# Reading a nanobody interface on acylphosphatase

An exposed tryptophan was the landmark of this site on acylphosphatase. It sat beside a phenylalanine on a helix that continued through alanine and leucine to a glutamate, with loops alongside. The structures and outcomes described here were all computed, so they are plausible predictions that no experiment has checked.

Target sequence: MNEDVRLTAWVRGRVQGVGFRWFTRANALEIGGVVGFALNLDDGRVQVVAEGQRENCHRLLDWLRSADTPGRVDGVTEIWGTPRGGYEGFAIR

Starting nanobody (VHH): QLQLVESGGGLVQAGGSMRLSCAASRNLDDVLVGWHRQAPGKQRELVAKILLEYTLYADSVKGRFTISRDNTKNTVYLQMNSLKVEDTAVYYCAAFDLLTLQAYWGQGTQVTVSS

The two are predicted to dock like this:
């Protein structure tokens, strides 16, 4: 069964003002088949929402935890769910 | 289509400096550009990326290498300082066009750091 999933991730650290959302979008586009957004939260975190095949969303999550991200990631909390739909491409919010 | 031409490689003593250039055949708006390297017998690894004004570096080169671009010349540079023998590799310029979702690679330039 090839069913899409929804990843919601919250990234803590020095992740605002360093291009984090822009590199997240670039990585999602390189992976392909992932739609959603990256959003700066008022508390200094970045929220990442991705919908697509589980493997592709998991590749994005792995990148968020990797040393290849800008700034400094101190932690990532994630939940998995069913897609809500309605996204086109991968946006910066 | 996008063509990439690397230049600037060669032989340098440890502790020295070298600048690589990656000239693109068109402007690099909406293009993620990076440098990768491959040492003999090793896998290709990311060195640095640039997108808009934002940069990203591999841990092994932070503080020693600087990626930059000159949009008037459609060129991305990698300034390499405090070179070490372990920096010896073929360096590749790579681009990912964020509008067309197409990837492009240069042919590579050899950097050899002697002790």
């Amino acid at each position: 069964m090839n069913e899409d999933v929804r990843l919601t991730a919250w990234v803590r650290g020095r992740v605002q003002g360093v291009g984090f959302r822009w590199f997240t979008r670039a990585n999602a586009l390189e992976i392909g088949g992932v739609v959603g957004f990256a959003l700066n939260l008022d508390d200094g975190r970045v929220q990442v929402v991705a919908e697509g095949q589980r493997e592709n969303c998991h590749r994005l999550l792995d990148w968020l935890r990797s040393a290849d991200t800008p700034g400094r990631v101190d932690g990532v909390t994630e939940i998995w769910g069913t897609p809500r739909g309605g996204y086109e491409g991968f946006a910066i919010r | 289509q996008l063509q990439l031409v690397e230049s600037g490689g060669g032989l340098v003593q440890a502790g020295g400096s070298m600048r690589l250039s990656c000239a693109a055949s068109r402007n690099l708006d909406d293009v993620l550009v990076g440098w990768h390297r491959q040492a003999p017998g090793k896998q290709r690894e990311l060195v640095a990326k640039i997108l808009l004004e934002y940069t990203l570096y591999a841990d092994s080169v932070k503080g020693r290498f600087t990626i930059s671009r000159d949009n008037t010349k459609n060129t991305v540079y990698l300034q390499m300082n405090s070179l070490k023998v372990e920096d010896t590799a073929v360096y590749y310029c790579a681009a990912f066009d964020l509008l067309t979702l197409q990837a492009y690679w240069g042919q590579g330039t050899q950097v050899t750091v002697s002790s």

Numbering is sequential along each chain and follows no antibody scheme. At the start, the binder's CDR2 covered target Trp22, Phe23 and the flanking loops, CDR1 also touched Phe23, and CDR3 lay over target Ala26, Leu29 and Glu30. Every mutation was in the binder, and each mutant was compared with the baseline, meaning the best design up to that point.

## The three CDRs along the helix

Here's what p.Leu52Ile, p.Tyr54Arg and p.Thr55Ile did together: they sharply lowered predicted affinity. In CDR2, Leu52 had rested on target Trp22, Tyr54 had spanned target Val18, Gly19, Trp22 and Phe23, and Thr55 had only grazed the surface. The mutant had no reliable pose. A charge on that nonpolar patch was one plausible cause.

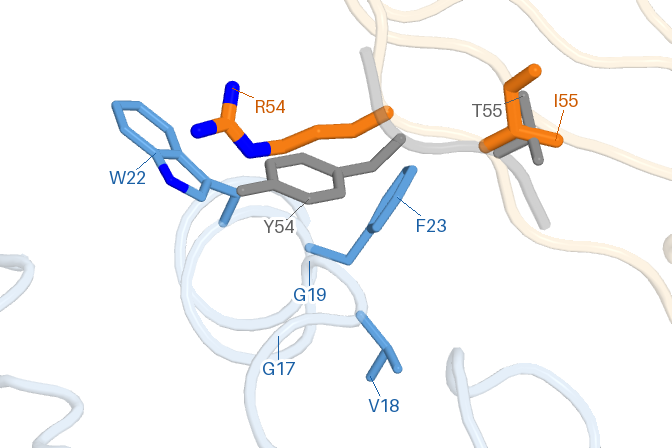
Mutations p.Tyr54Arg and p.Thr55Ile near target Val18, Gly19, Trp22 and Phe23, with old side chains gray, new ones orange and target residues blue. In every panel, a dashed line is a polar contact in that particular model; the text follows the consensus of the predictions, so the two can differ.

With p.Leu32Phe, p.Phe96Met and p.Leu98Thr in place, modelled binding was far worse than the baseline's. Binder Leu32 had touched target Phe23, Phe96 had covered target Leu29 and Glu30, and Leu98 had met target Ala26. Hydrophobic packing was altered all along the helix, and no convincing complex emerged.

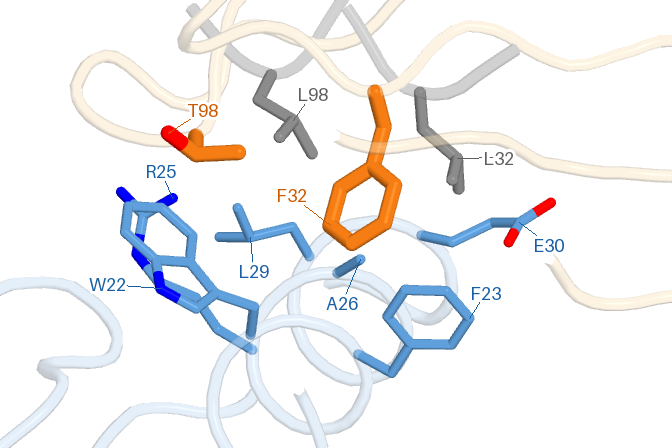
Mutations p.Leu32Phe and p.Leu98Thr beside target Trp22, Phe23, Ala26 and Leu29.

After p.Leu56Tyr and p.Leu101Phe, the binder was expected to bind much more loosely. Its Leu56 had sat between target Phe23 and the Asp68 to Pro70 loop, and its Leu101 against target Leu29. The rings may have been too bulky, though the pose was too uncertain to tell.

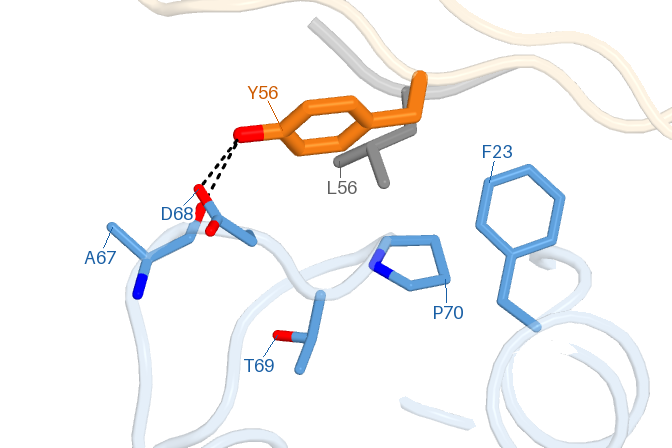
Mutation p.Leu56Tyr beside target Phe23 and the Ala67 to Pro70 loop.

## CDR3 and the helix glutamate

Introduced into the baseline, p.Leu99Thr and p.Ala103Lys produced a predicted gain in binding, and both were carried forward. Position 99 had no lasting contact before or after. Binder Lys103, unlike the alanine, reached target Glu30 and formed a salt bridge, making it the likelier contributor, although it was never tested alone. Elsewhere, binder Asp30 paired with target Arg25, while binder Lys49 lost its bridge to target Glu30 and binder Leu56 left target Phe23.

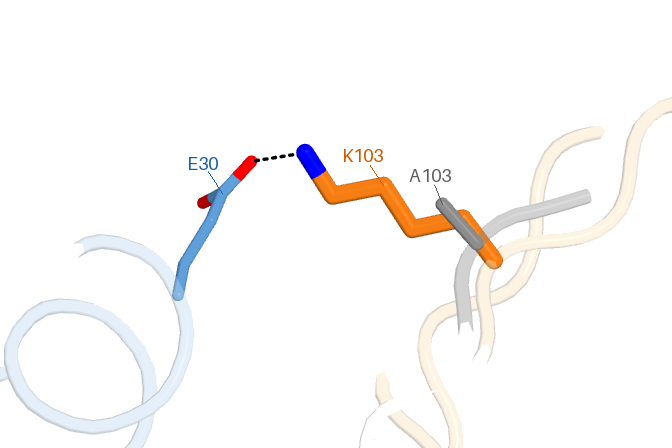
Mutation p.Ala103Lys beside target Glu30.

When introduced into this binder, p.Leu51Phe, p.Phe96Asn and p.Lys103His severely impaired predicted binding. Binder Leu51 had nestled against target Trp22 and Phe23, where a ring might not fit. Asparagine offered target Leu29 little nonpolar surface, and a mostly neutral histidine seemed a poor partner for target Glu30. No dependable pose was available to separate these possibilities.

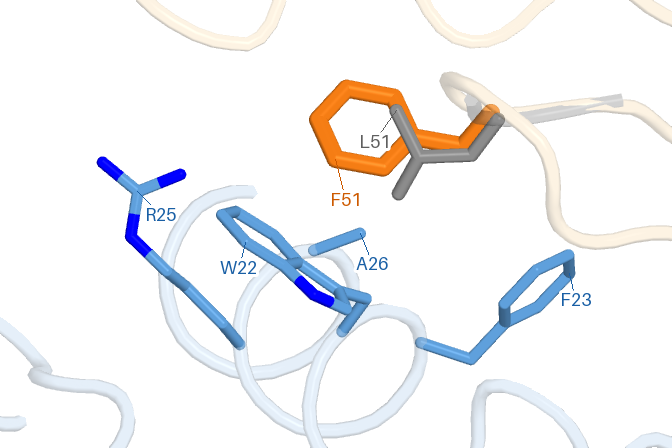
Mutation p.Leu51Phe beside target Trp22, Phe23, Arg25 and Ala26.

The short version for p.Lys49Ile with p.Phe96Ile: much worse predicted binding. Binder Lys49 had leaned on target Phe23, and binder Phe96 on target Leu29 and Glu30. The mutant could not be placed with confidence, suggesting that hydrophobicity alone did not replace the reach or shape of those side chains.

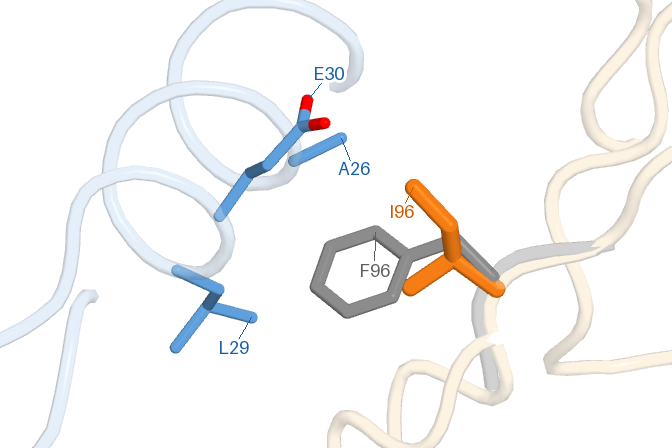
Mutation p.Phe96Ile, overlaid on the earlier design's pose, near target Ala26, Leu29 and Glu30.

## Between the phenylalanine and the proline loop

The combination of p.Val33Met, p.Leu56Phe and p.Leu101Ser lowered predicted affinity. Position 33 had no steady contact either way. Binder Leu56 had touched target Thr69 and Pro70, whereas the phenylalanine met target Phe23, Ala67, Asp68 and Thr69. Meanwhile, the small, polar Ser101 scarcely reached target Leu29, a loss that may have outweighed anything the ring offered.

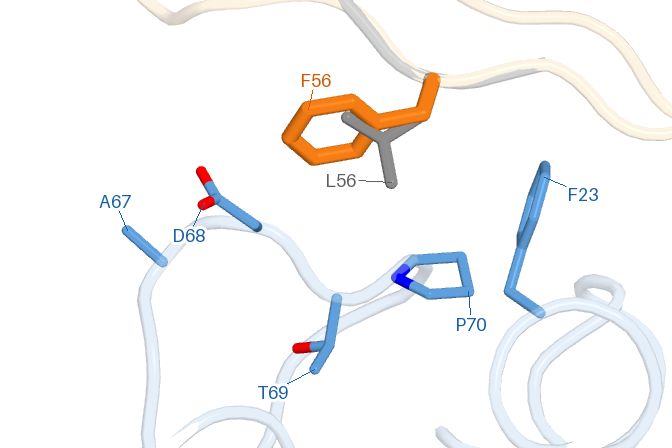
Mutation p.Leu56Phe beside target Phe23 and Ala67 to Pro70.

With p.Leu56Val alone in place, the target was predicted to be engaged better than by the baseline. Valine kept target Thr69 and Pro70 and added Phe23 and Asp68, while binder Lys49 gained a hydrogen bond to the backbone of target Asp68. The shorter side chain thus touched more of the site, perhaps by letting CDR2 settle closer. It joined the baseline.

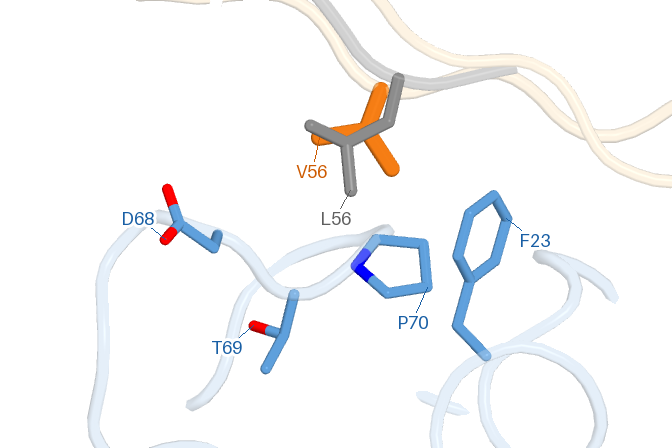
Mutation p.Leu56Val among target Phe23, Asp68, Thr69 and Pro70.

## CDR1 and the aromatic pair

After p.Asp30Leu, p.Leu32Ala and p.Leu101Val, the binder was predicted to bind tighter, and all three were kept. Binder Asp30 had by then only brushed target Arg25, whereas Leu30 lay against target Trp22, whose broad ring suits a nonpolar neighbour. Binder Ala32 gave up target Phe23, and Val101 held on to target Leu29.

The packing also shifted elsewhere. Framework Leu46 met target Asp68, binder Phe96 added target Ala26, and binder Leu98 added target Trp22, while binder Tyr54 lost target Phe23. No single mutation could be given the credit.

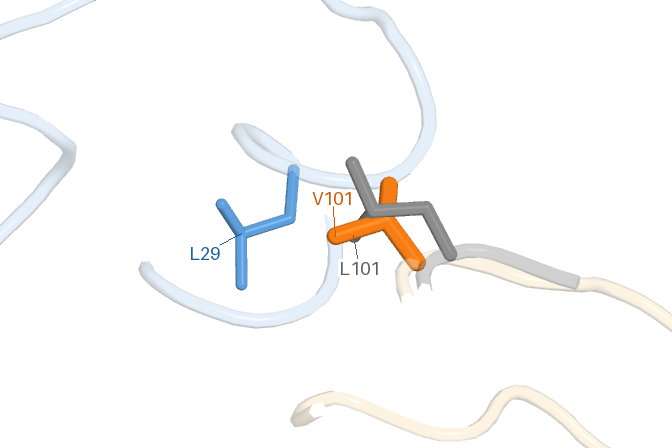
Mutation p.Leu101Val beside target Leu29.

Introduced into that baseline, p.Val56Leu and p.Phe96Ile produced a loss in computed binding. Binder Leu56 touched the same residues as valine, but Ile96 missed target Ala26. Binder Lys49 abandoned the backbone of target Asp68 and took over the salt bridge to target Glu30 from binder Lys103. Binder Tyr54 regained target Phe23 and binder Leu98 made a backbone hydrogen bond with target Arg25, apparently without making up the difference.

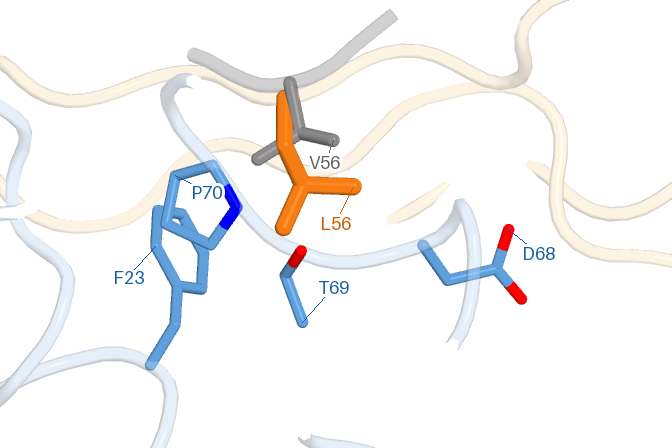
Mutation p.Val56Leu among target Phe23, Asp68, Thr69 and Pro70.

When introduced together, p.Leu30Tyr and p.Lys49Ile greatly impaired modelled binding. Binder Tyr30 still lay on target Trp22, and Ile49 on target Phe23, but isoleucine could not supply lysine's hydrogen bond to the backbone of target Asp68. That loss was a reasonable suspect, though the bulkier tyrosine could also have contributed.

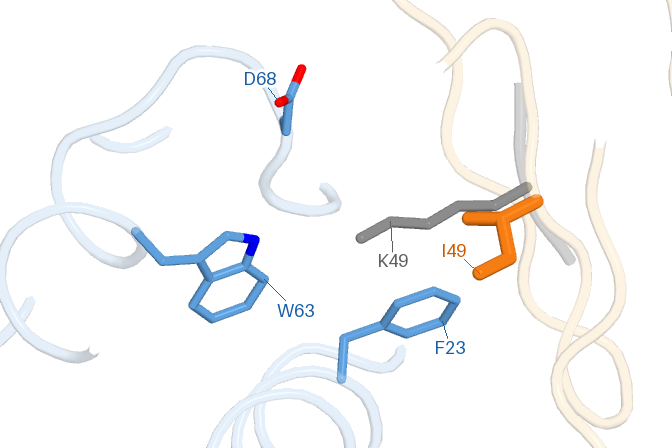
Mutation p.Lys49Ile near target Phe23, Trp63 and Asp68.

## The flanking loops and the helix leucine

The short version for p.Tyr54His, p.Val56His and p.Val101Ala: far weaker predicted binding. Binder His54 stayed on target Val18 and Gly19 and hydrogen bonded to the latter's backbone. Binder His56 bonded to the backbone of target Ala67 and Thr69 but lost target Phe23, and Ala101 hardly reached target Leu29. The new polar bonds seemingly did not repay the lost packing and the cost of shedding water.

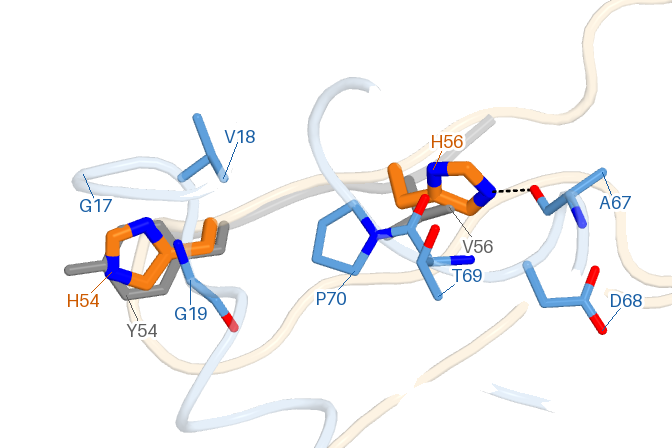
Mutations p.Val56His and p.Tyr54His with target Gly17 to Gly19 and Ala67 to Pro70.

Here's what p.Phe96His and p.Val101Phe did: they cut expected affinity steeply. Both original side chains had bordered target Leu29, with Phe96 also covering target Ala26 and Glu30. No trustworthy pose remained, so a more polar ring at 96 and crowding at 101 were both possible causes.

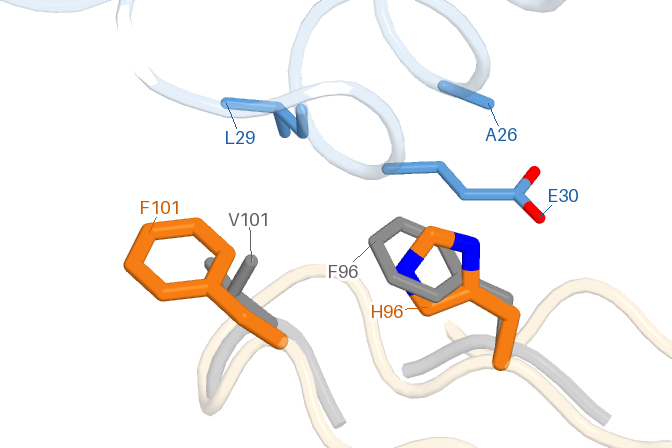
Mutations p.Phe96His and p.Val101Phe near target Ala26, Leu29 and Glu30.

With only p.Phe96Ile in place, predicted engagement was far worse than the baseline's. Isoleucine kept target Leu29 and Glu30 but lost Ala26. The rearrangement seen alongside p.Val56Leu recurred, including loss of the bonds from binder Lys49 to target Asp68 and binder Lys103 to target Glu30. The flat ring therefore appeared to help seat the wider interface. The double mutant with p.Val56Leu had suffered less, which the contacts did not explain.

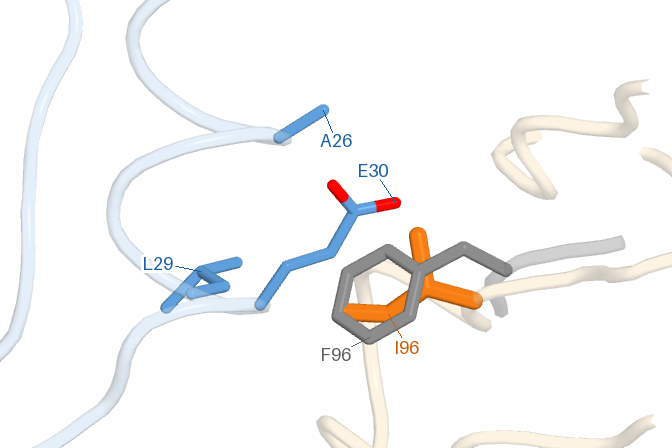
Mutation p.Phe96Ile beside target Ala26, Leu29 and Glu30.

## The lysine at the base of CDR2

After p.Lys49Phe, the binder was expected to hold on far more loosely. Lysine had combined a hydrocarbon stem suited to target Phe23 with an amine that could bond to the backbone of target Asp68. Phenylalanine offered only nonpolar surface, in a wider shape, which may be why no credible pose emerged.

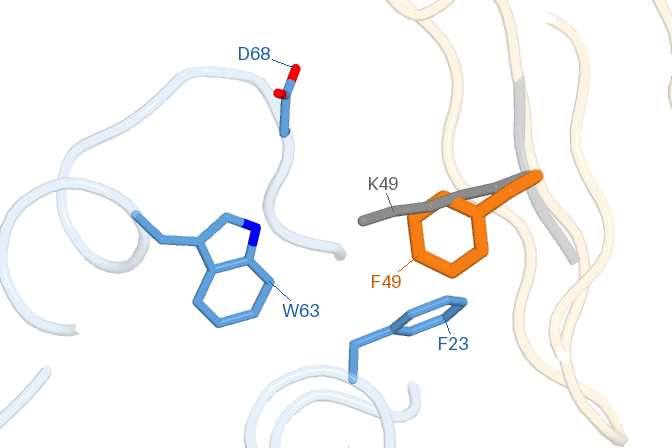
Mutation p.Lys49Phe, overlaid on the earlier design's pose, near target Phe23, Trp63 and Asp68.

Introduced into the baseline, p.Lys49Glu, p.Ile50Met and p.Phe96Gly produced a large predicted loss in binding. Binder Ile50 had only skimmed target Phe23. Glutamate at 49 risked repulsion from target Glu30 and Asp68, and glycine removed the ring at 96 altogether. These remained inferences, since the mutant's placement was uncertain.

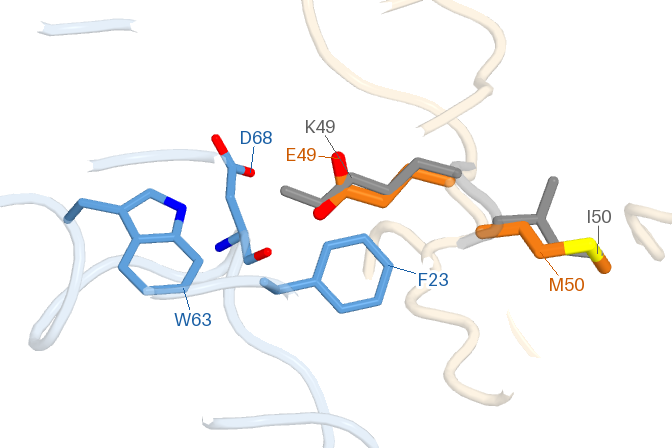
Mutations p.Lys49Glu and p.Ile50Met, overlaid on the earlier design's pose, near target Phe23, Trp63 and Asp68.

## The nonpolar faces of CDR2 and CDR3

When introduced into this binder, p.Leu52Asp, p.Val56Phe and p.Thr100Pro strongly impaired computed binding. Aspartate put a charge where leucine had met target Trp22, and phenylalanine added bulk where valine had fitted beside target Pro70. Binder Thr100 had made no stable contact, but proline could have reshaped CDR3. No clear binding mode was found.

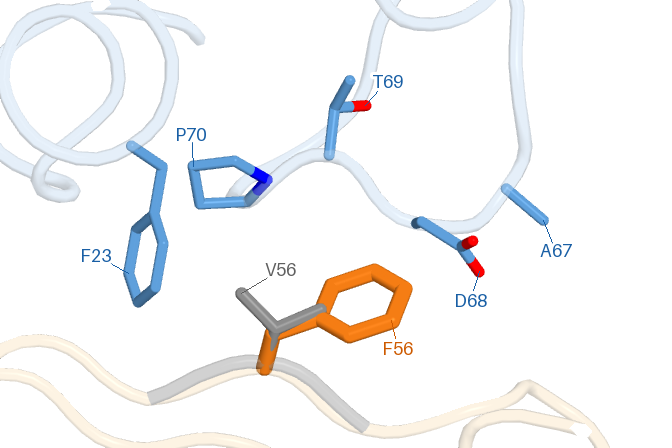
Mutation p.Val56Phe, overlaid on the earlier design's pose, near target Phe23 and Ala67 to Pro70.

The short version for p.Leu51Thr with p.Val101Phe: much poorer modelled binding. Threonine offered less nonpolar surface than leucine had given target Trp22 and Phe23, and the ring may have crowded target Leu29. Like the other mutants carrying Phe101, all with additional mutations, this one lacked a reliable pose.

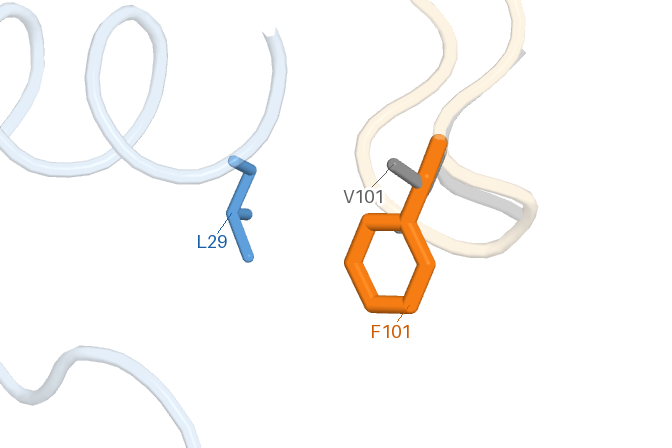
Mutation p.Val101Phe, overlaid on the earlier design's pose, beside target Leu29.

Together, p.Tyr54Val and p.Phe96His greatly lowered predicted affinity. Valine probably lacked tyrosine's reach toward target Val18 and Gly19, while histidine brought polarity to the patch around target Ala26 and Leu29. The complex was too uncertain to show new contacts.

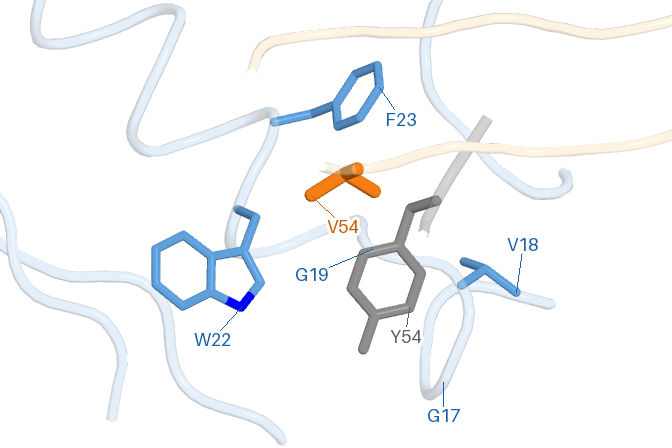
Mutation p.Tyr54Val near target Val18, Gly19, Trp22 and Phe23.

## The whole interface

The best design overall carried p.Asp30Leu, p.Leu32Ala, p.Leu56Val, p.Leu99Thr, p.Leu101Val and p.Ala103Lys. It had a confidently modelled interface and was predicted to bind far better than the start.

Its sequence: QLQLVESGGGLVQAGGSMRLSCAASRNLDLVAVGWHRQAPGKQRELVAKILLEYTVYADSVKGRFTISRDNTKNTVYLQMNSLKVEDTAVYYCAAFDLTTVQKYWGQGTQVTVSS

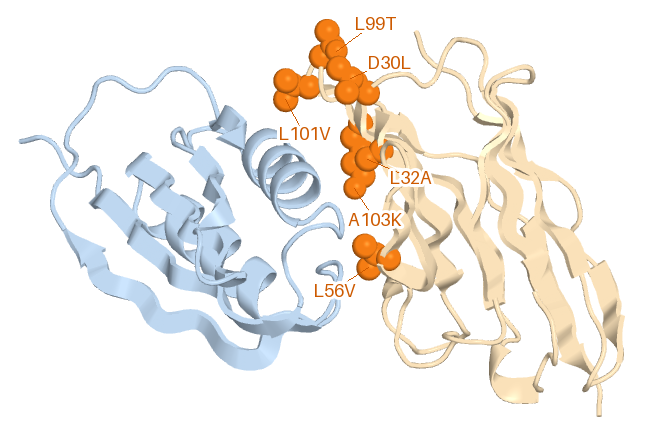
The whole final complex, with the target pale blue, the binder pale orange and side chains that differ from the start as orange spheres.

The predictions favored nonpolar cover along the target helix, with binder leucines at 30, 51, 52 and 98 around target Trp22, and Phe96 across target Ala26, Leu29 and Glu30. They favored compact valine at 56, between target Phe23 and the proline loop. Lysines supplied the polar links, from 49 to the backbone of target Asp68 and from 103 to target Glu30. Binder Tyr54 on target Val18 and Gly19, and binder Val101 on target Leu29, completed the edges.

Single mutations supported Lys49, Val56 and Phe96, while the other preferences rested on combinations. On that evidence, the predictions argued against replacing Lys49 or Phe96, putting rings at 56 or 101, shrinking 101 until it barely reached the helix, or trading CDR2's nonpolar packing for polar or charged side chains.